Side-chain swaps in an antibody Fv against a ribonuclease P protein

Target, the ribonuclease P protein component from Prevotellaceae (possibly one domain of it): MERTVHRLTFPKRERMVSQRQIDELFGGGHSSSLAAYPLRAVFLKKERQQGDSPVQLLISVPKKRFHHAVDRNRVKRQIREGWRSHQQVLREALPSDQQLLVALVWLSDQHLLTNEVENRVVSLIQRISEKL

Starting Fv: VH: EVQLVESGPGLVQPSQSLSITCTVSGFDLDILGIHWVRQSPGKGLEWLGVIDMVGKTYYNAAFISRLSITKDNSKSQVFFKMNSLQPNDTAVYYCDREDVVTGGLYYWGQGTLVTVSA VL: DVLMTQSPLSLPVSLGDQASISCRSSQTLLDDDDDNDLEWYLQKPGQSPKLLIYKASNRLYGVPDRFSGSGSGTDFTLKISRVEAEDLGVYYCFQSLQDRYTFGGGTKLEIK

The site was largely basic. It combined helical residues (including Q19, I22, D23, F26 and R72), strand residues (including R40, V42 and L58) and a loop carrying K63, K64 and R65. Binder residues take the prefix H: or L:, target residues take none, and numbering is sequential along each chain. All structures and outcomes here are predictions, with no measured affinities behind them. A script chose the swaps, making each variant from the best design so far, the incumbent.

1. L:D32P (CDR-L1) with L:Y101F (CDR-L3) ranked far lower than the starting design. No reliable complex emerged. L:D32 had rested against A69 and hydrogen-bonded to its backbone, while L:Y101 had no consistent contact. Proline lacks a carboxylate and constrains the loop, making it the likelier culprit, though it was not tested alone.

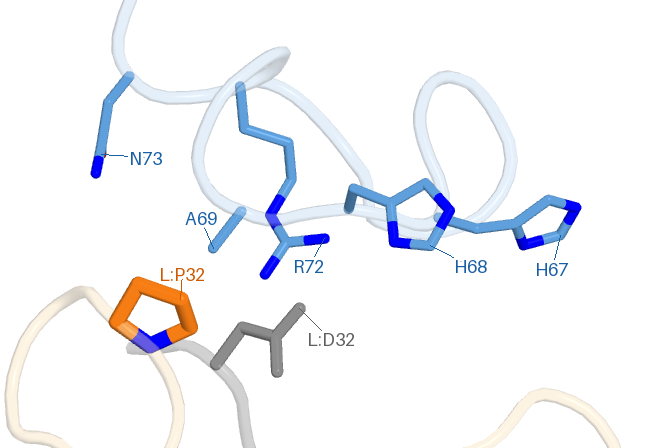
L:D32P near target H68, A69 and R72, with the old side chain gray, the new one orange and target residues blue. Throughout, dashed lines are the polar contacts of just the one model drawn; the text follows the consensus of the predictions, so the two can differ.

2. H:I31V (CDR-H1) with L:D33E (CDR-L1) ranked higher and became the incumbent. The smaller valine kept the contact with V42 and added F26. The longer glutamate retained the salt bridge to R72 while packing against A69 and R72, and neighboring L:D32 gained H68 packing and its own bridge to R72. Either swap could have supplied the benefit.

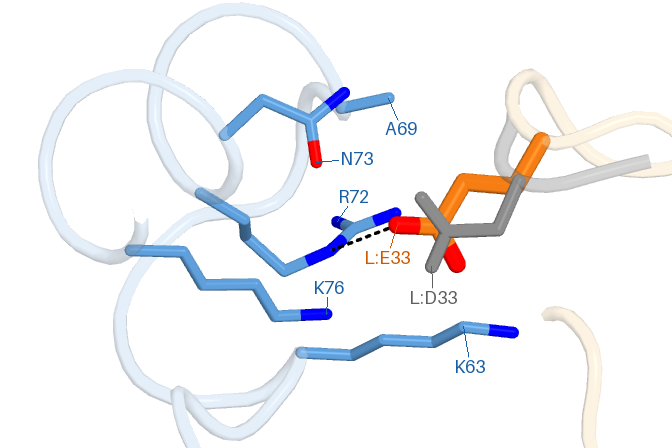
L:D33E with target A69, R72 and K76.

3. The calculation strongly disfavored H:L32F (CDR-H1) with L:D32L, and could not place the variant with confidence. H:L32 had lain against F26, where a ring may have been too bulky. Leucine at L:32 could replace neither the aspartate's side-chain hydrogen bonding nor its bridge to R72.

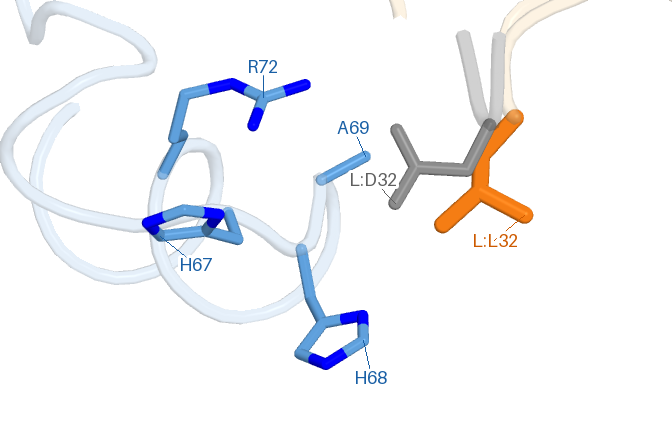
L:D32L overlaid on the earlier pose, beside target H68, A69 and R72.

4. H:V101T (CDR-H3) with L:L60F (CDR-L2) was favored, and both were carried forward. Valine had touched I22; threonine, similar in shape but bearing a hydroxyl, hydrogen-bonded to Q19 and packed against L58. Phenylalanine covered Q19, as leucine had. Elsewhere, H:V31 reached R40, and K64 traded its salt bridge with H:E98 for a hydrogen bond with L:Y101. Threonine's mixed character plausibly suited this partly polar spot.

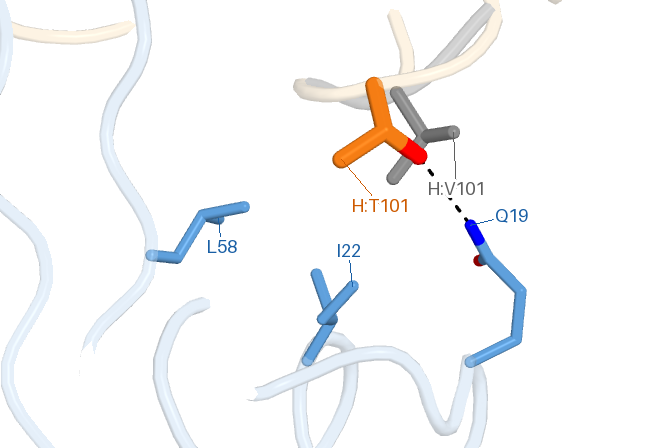
H:V101T among target Q19, I22 and L58.

5. H:V31L with L:Y61T (CDR-L2) ranked lower. Leucine held F26 and V42 but lost R40. The tyrosine had by now spread across Q19, R20 and D23, hydrogen-bonding to D23, whereas the short threonine made no lasting contact. New salt bridges from H:E98 to K64 and L:E33 to K76 apparently did not compensate.

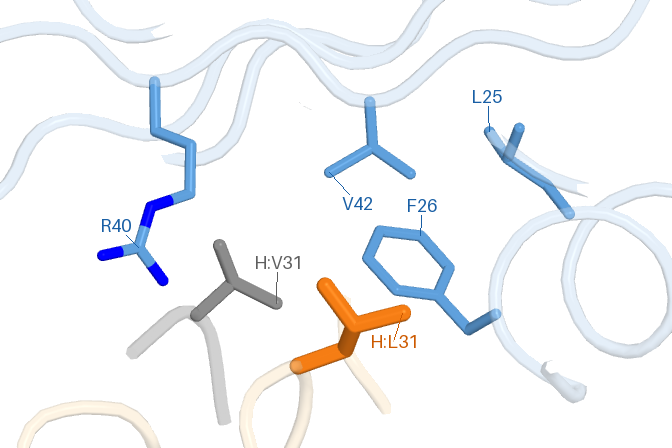
H:V31L beside target F26, R40 and V42.

6. Pairing H:V54T (CDR-H2) with H:R97E (CDR-H3) sent the ranking far down, leaving no trustworthy pose. H:V54 had packed against R65 and L107, and H:R97 had hydrogen-bonded to the F26 backbone. Glutamate cannot donate to a backbone carbonyl as arginine can, and threonine put a hydroxyl into a nonpolar contact. Either might have hurt.

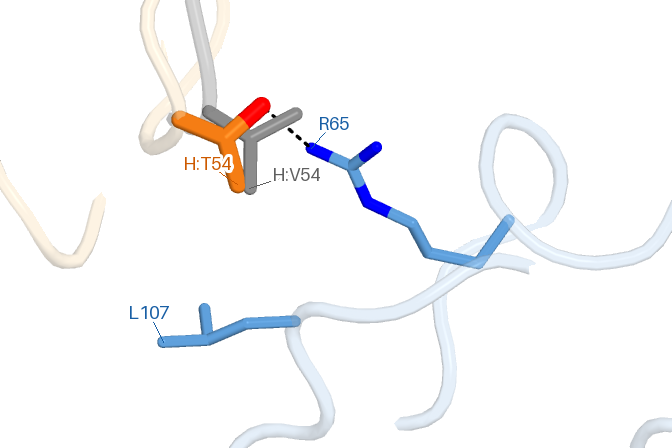
H:V54T next to target R65 and L107.

7. H:L32F with L:D32F was heavily disfavored. The binding mode again became uncertain. An aromatic ring at L:32 offered no substitute for the aspartate's polar contacts with A69 and R72. Since this variant shared H:L32F with variant 3, the heavy-chain swap could also explain both results.

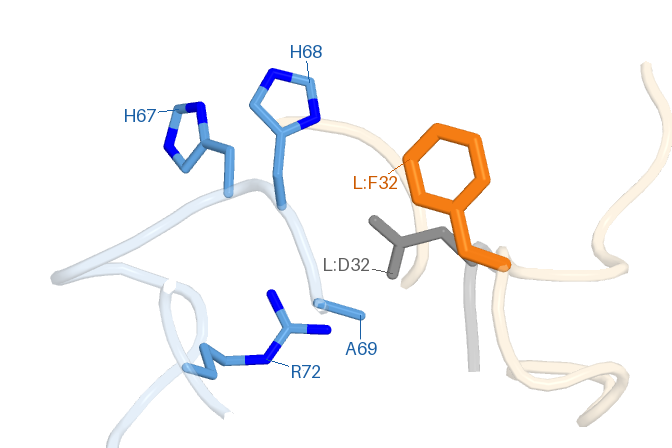
L:D32F superimposed on the earlier pose, with target H68, A69 and R72.

8. H:D52F (CDR-H2) with L:Y61A ranked far below the incumbent. No dependable complex was predicted. The swaps removed the carboxylate paired with R65 and the ring lying across Q19, R20 and D23, so separate parts of the interface probably suffered together.

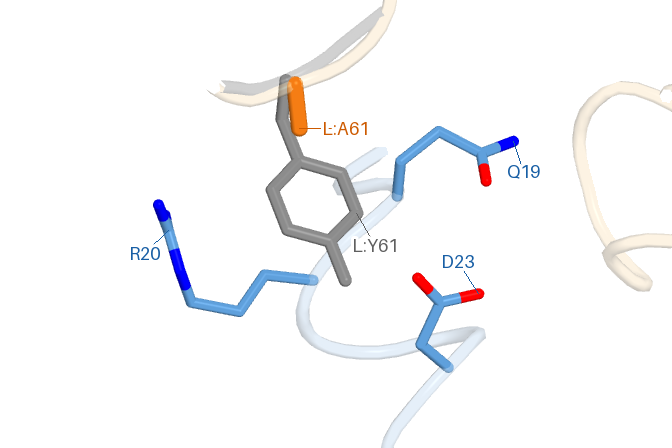
L:Y61A placed on the earlier pose, near target Q19, R20 and D23.

9. The calculation disfavored H:D28E (CDR-H1) with L:D31T (CDR-L1). H:D28 had only grazed S33, and glutamate found no stable partner. Neutral threonine gave up the salt bridge from L:D31 to K63, the more obvious cost. Some backbone hydrogen bonds appeared elsewhere, but H:V2 left G27 and L:Y101 left K64.

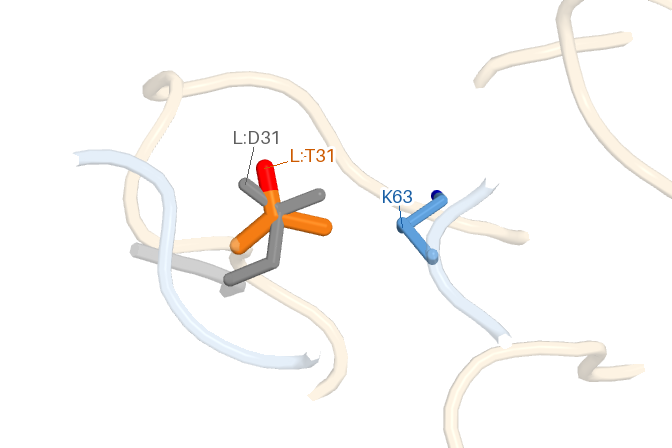
L:D31T beside target K63.

10. H:D52W with L:D31E ranked much lower. Its placement on the target was unreliable. Tryptophan, like phenylalanine before it, could not form the bridge to R65. Glutamate preserved the charge that had faced K63, so losing H:D52 seemed the likelier cause, although the extra length at L:31 may also have mattered.

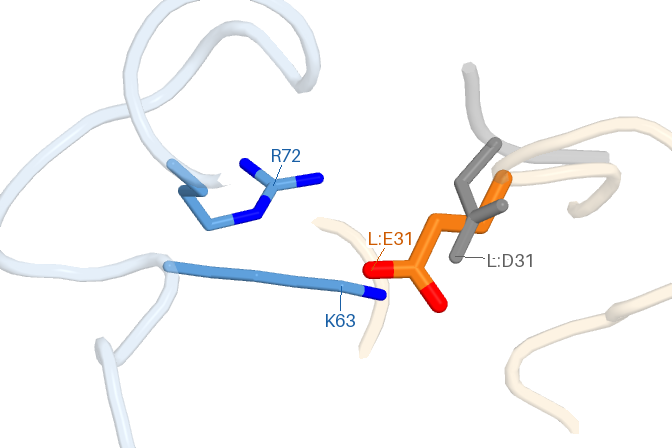
L:D31E overlaid on the earlier pose, with target K63 and R72.

11. H:D28L with L:D37S (CDR-L1) came out lower in the ranking. Leucine merely brushed S33, as aspartate had. Serine still reached K63, but with a hydrogen bond in place of a salt bridge, suggesting that charge mattered there. H:D30 (CDR-H1) and H:V31 also lost their respective bridge and packing with R40, which complicated that reading.

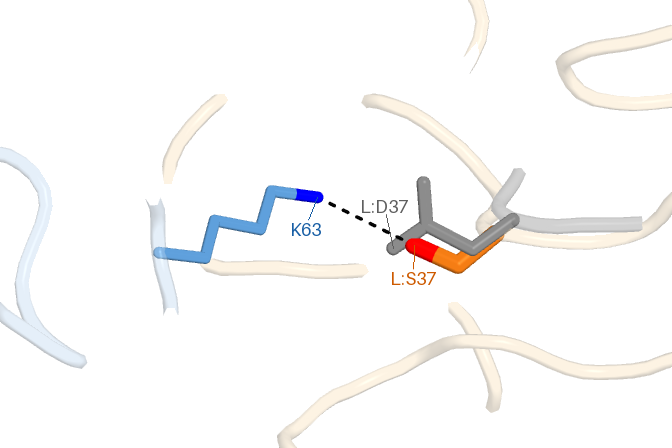
L:D37S next to target K63.

12. L:Y61H with L:Y101D was disfavored. The smaller histidine only skimmed Q19 and D23, and adjacent L:F60 lost Q19. Aspartate did not keep the hydrogen bond from L:Y101 to K64, despite its complementary charge. Both positions seemed to need tyrosine's reach.

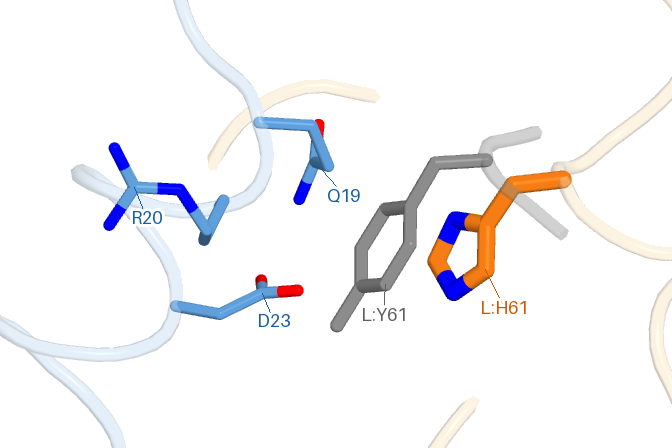
L:Y61H facing target Q19, R20 and D23.

13. L:E33D with L:F60P ranked far lower. The shorter acid bridged to K76 instead of R72, while proline lost the Q19 contact and may have distorted CDR-L2. Aspartate at L:33 had reached R72 in the starting design, so length alone did not explain the switch.

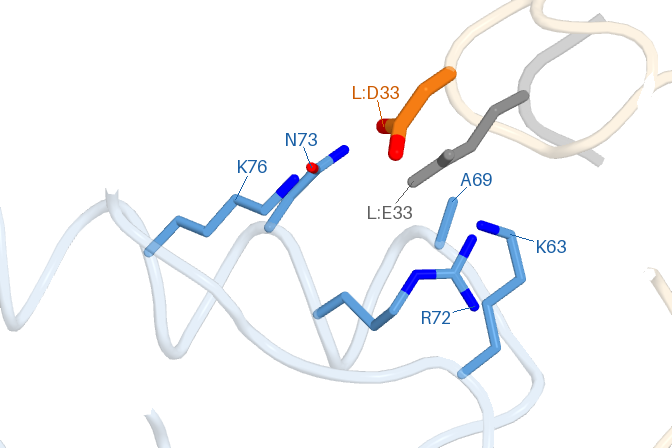
L:E33D with target R72 and K76.

14. The calculation favored H:D30G with H:V100I (CDR-H3), making this the new incumbent. Valine had packed against F26; isoleucine extended that contact to L58 and S60, plausibly filling a largely hydrophobic surface better. Glycine surrendered the bridge to R40 and only grazed R40 and L107, but H:D28 took over the bridge, which may have made the loss affordable.

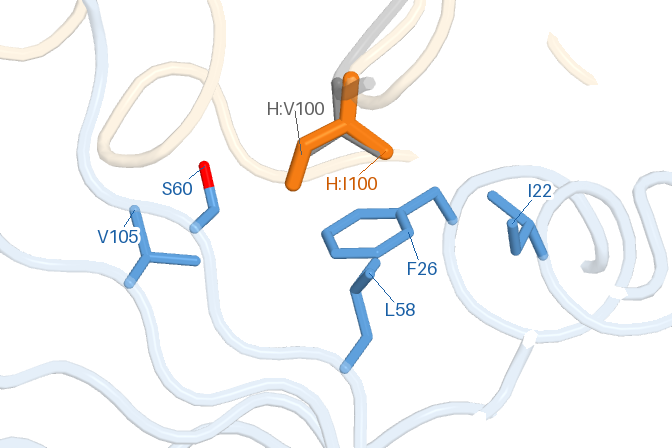
H:V100I among target F26, L58 and S60.

15. H:G30R with H:D99Y (CDR-H3) ranked higher still, and both swaps were kept. H:D99 had hydrogen-bonded to Q19 but sat close to the like-charged D23. Tyrosine removed that pairing, bonded to the Q19 backbone and packed against I22. Arginine packed against R40 despite their shared charge, so it may simply have been tolerated. H:M53 also gained contacts with V105 and L107, and L:Y54 hydrogen-bonded to Q19.

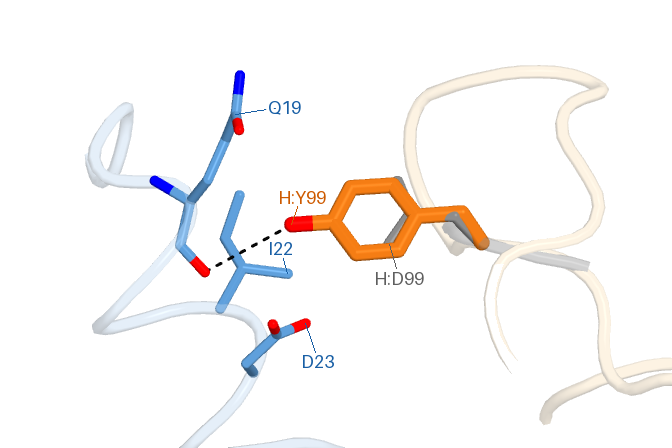
H:D99Y beside target Q19, I22 and D23.

16. H:D28R with H:Y106S (CDR-H3) was strongly disfavored. H:D28 had by now been hydrogen-bonding to S33 as well as bridging to R40. Arginine bonded to S31 instead, leaving added positive charge in a loop that already carried H:R30. H:Y106 had only lightly touched D23, and serine made no steady contact. H:V2 also lost its hold on G27. Losing the acid beside R40 was the likelier cause, though not an isolated one.

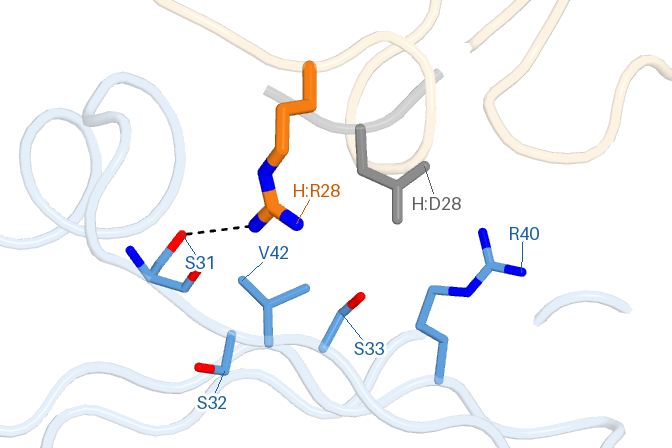
H:D28R near target S31, S33 and R40.

Variant 15 was the best overall, ranking far higher than the start with a confidently predicted interface. It carried H:D30R, H:I31V, H:D99Y, H:V100I, H:V101T, L:D33E and L:L60F.

Final Fv: VH: EVQLVESGPGLVQPSQSLSITCTVSGFDLRVLGIHWVRQSPGKGLEWLGVIDMVGKTYYNAAFISRLSITKDNSKSQVFFKMNSLQPNDTAVYYCDREYITTGGLYYWGQGTLVTVSA VL: DVLMTQSPLSLPVSLGDQASISCRSSQTLLDDEDDNDLEWYLQKPGQSPKLLIYKASNRFYGVPDRFSGSGSGTDFTLKISRVEAEDLGVYYCFQSLQDRYTFGGGTKLEIK

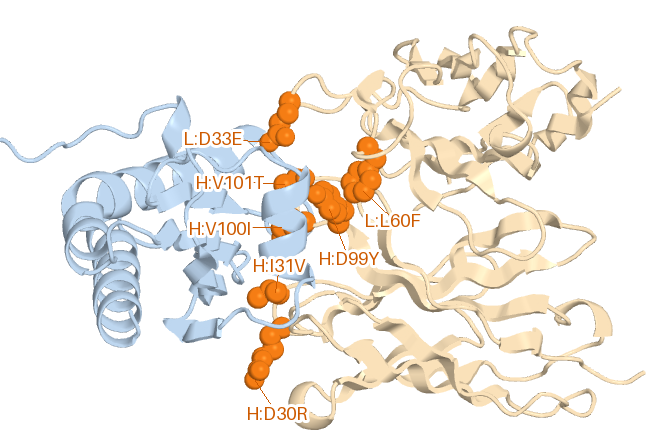
The whole final complex, with the target pale blue, the binder pale orange and side chains that differ from the start as orange spheres.

Because swaps always came in pairs, the preferences at single positions remain inferences. The predictions favored acids facing the target's basic residues: L:D31 and L:D37 at K63, L:D32 and L:E33 at R72, H:D52 at R65 and H:D28 at R40. Across F26, V42 and L58 they favored aliphatic side chains of the right size, namely H:V31, H:L32 and H:I100, with H:T101 alongside and H:M53 and H:V54 against L107. The helix bearing Q19, I22 and D23 was best matched by the aromatics H:Y99, L:F60 and L:Y61, while H:R97 held the F26 backbone and L:Y101 reached K64.

The predictions argued against replacing those acids with neutral, bulky or basic residues, shrinking L:Y61, enlarging H:L32, reversing the charge at H:97, or putting proline at L:32 or L:60. Nor did they favor negative charge everywhere: the best design had no acid at H:99 beside D23, and did without one at H:30 once H:D28 paired with R40.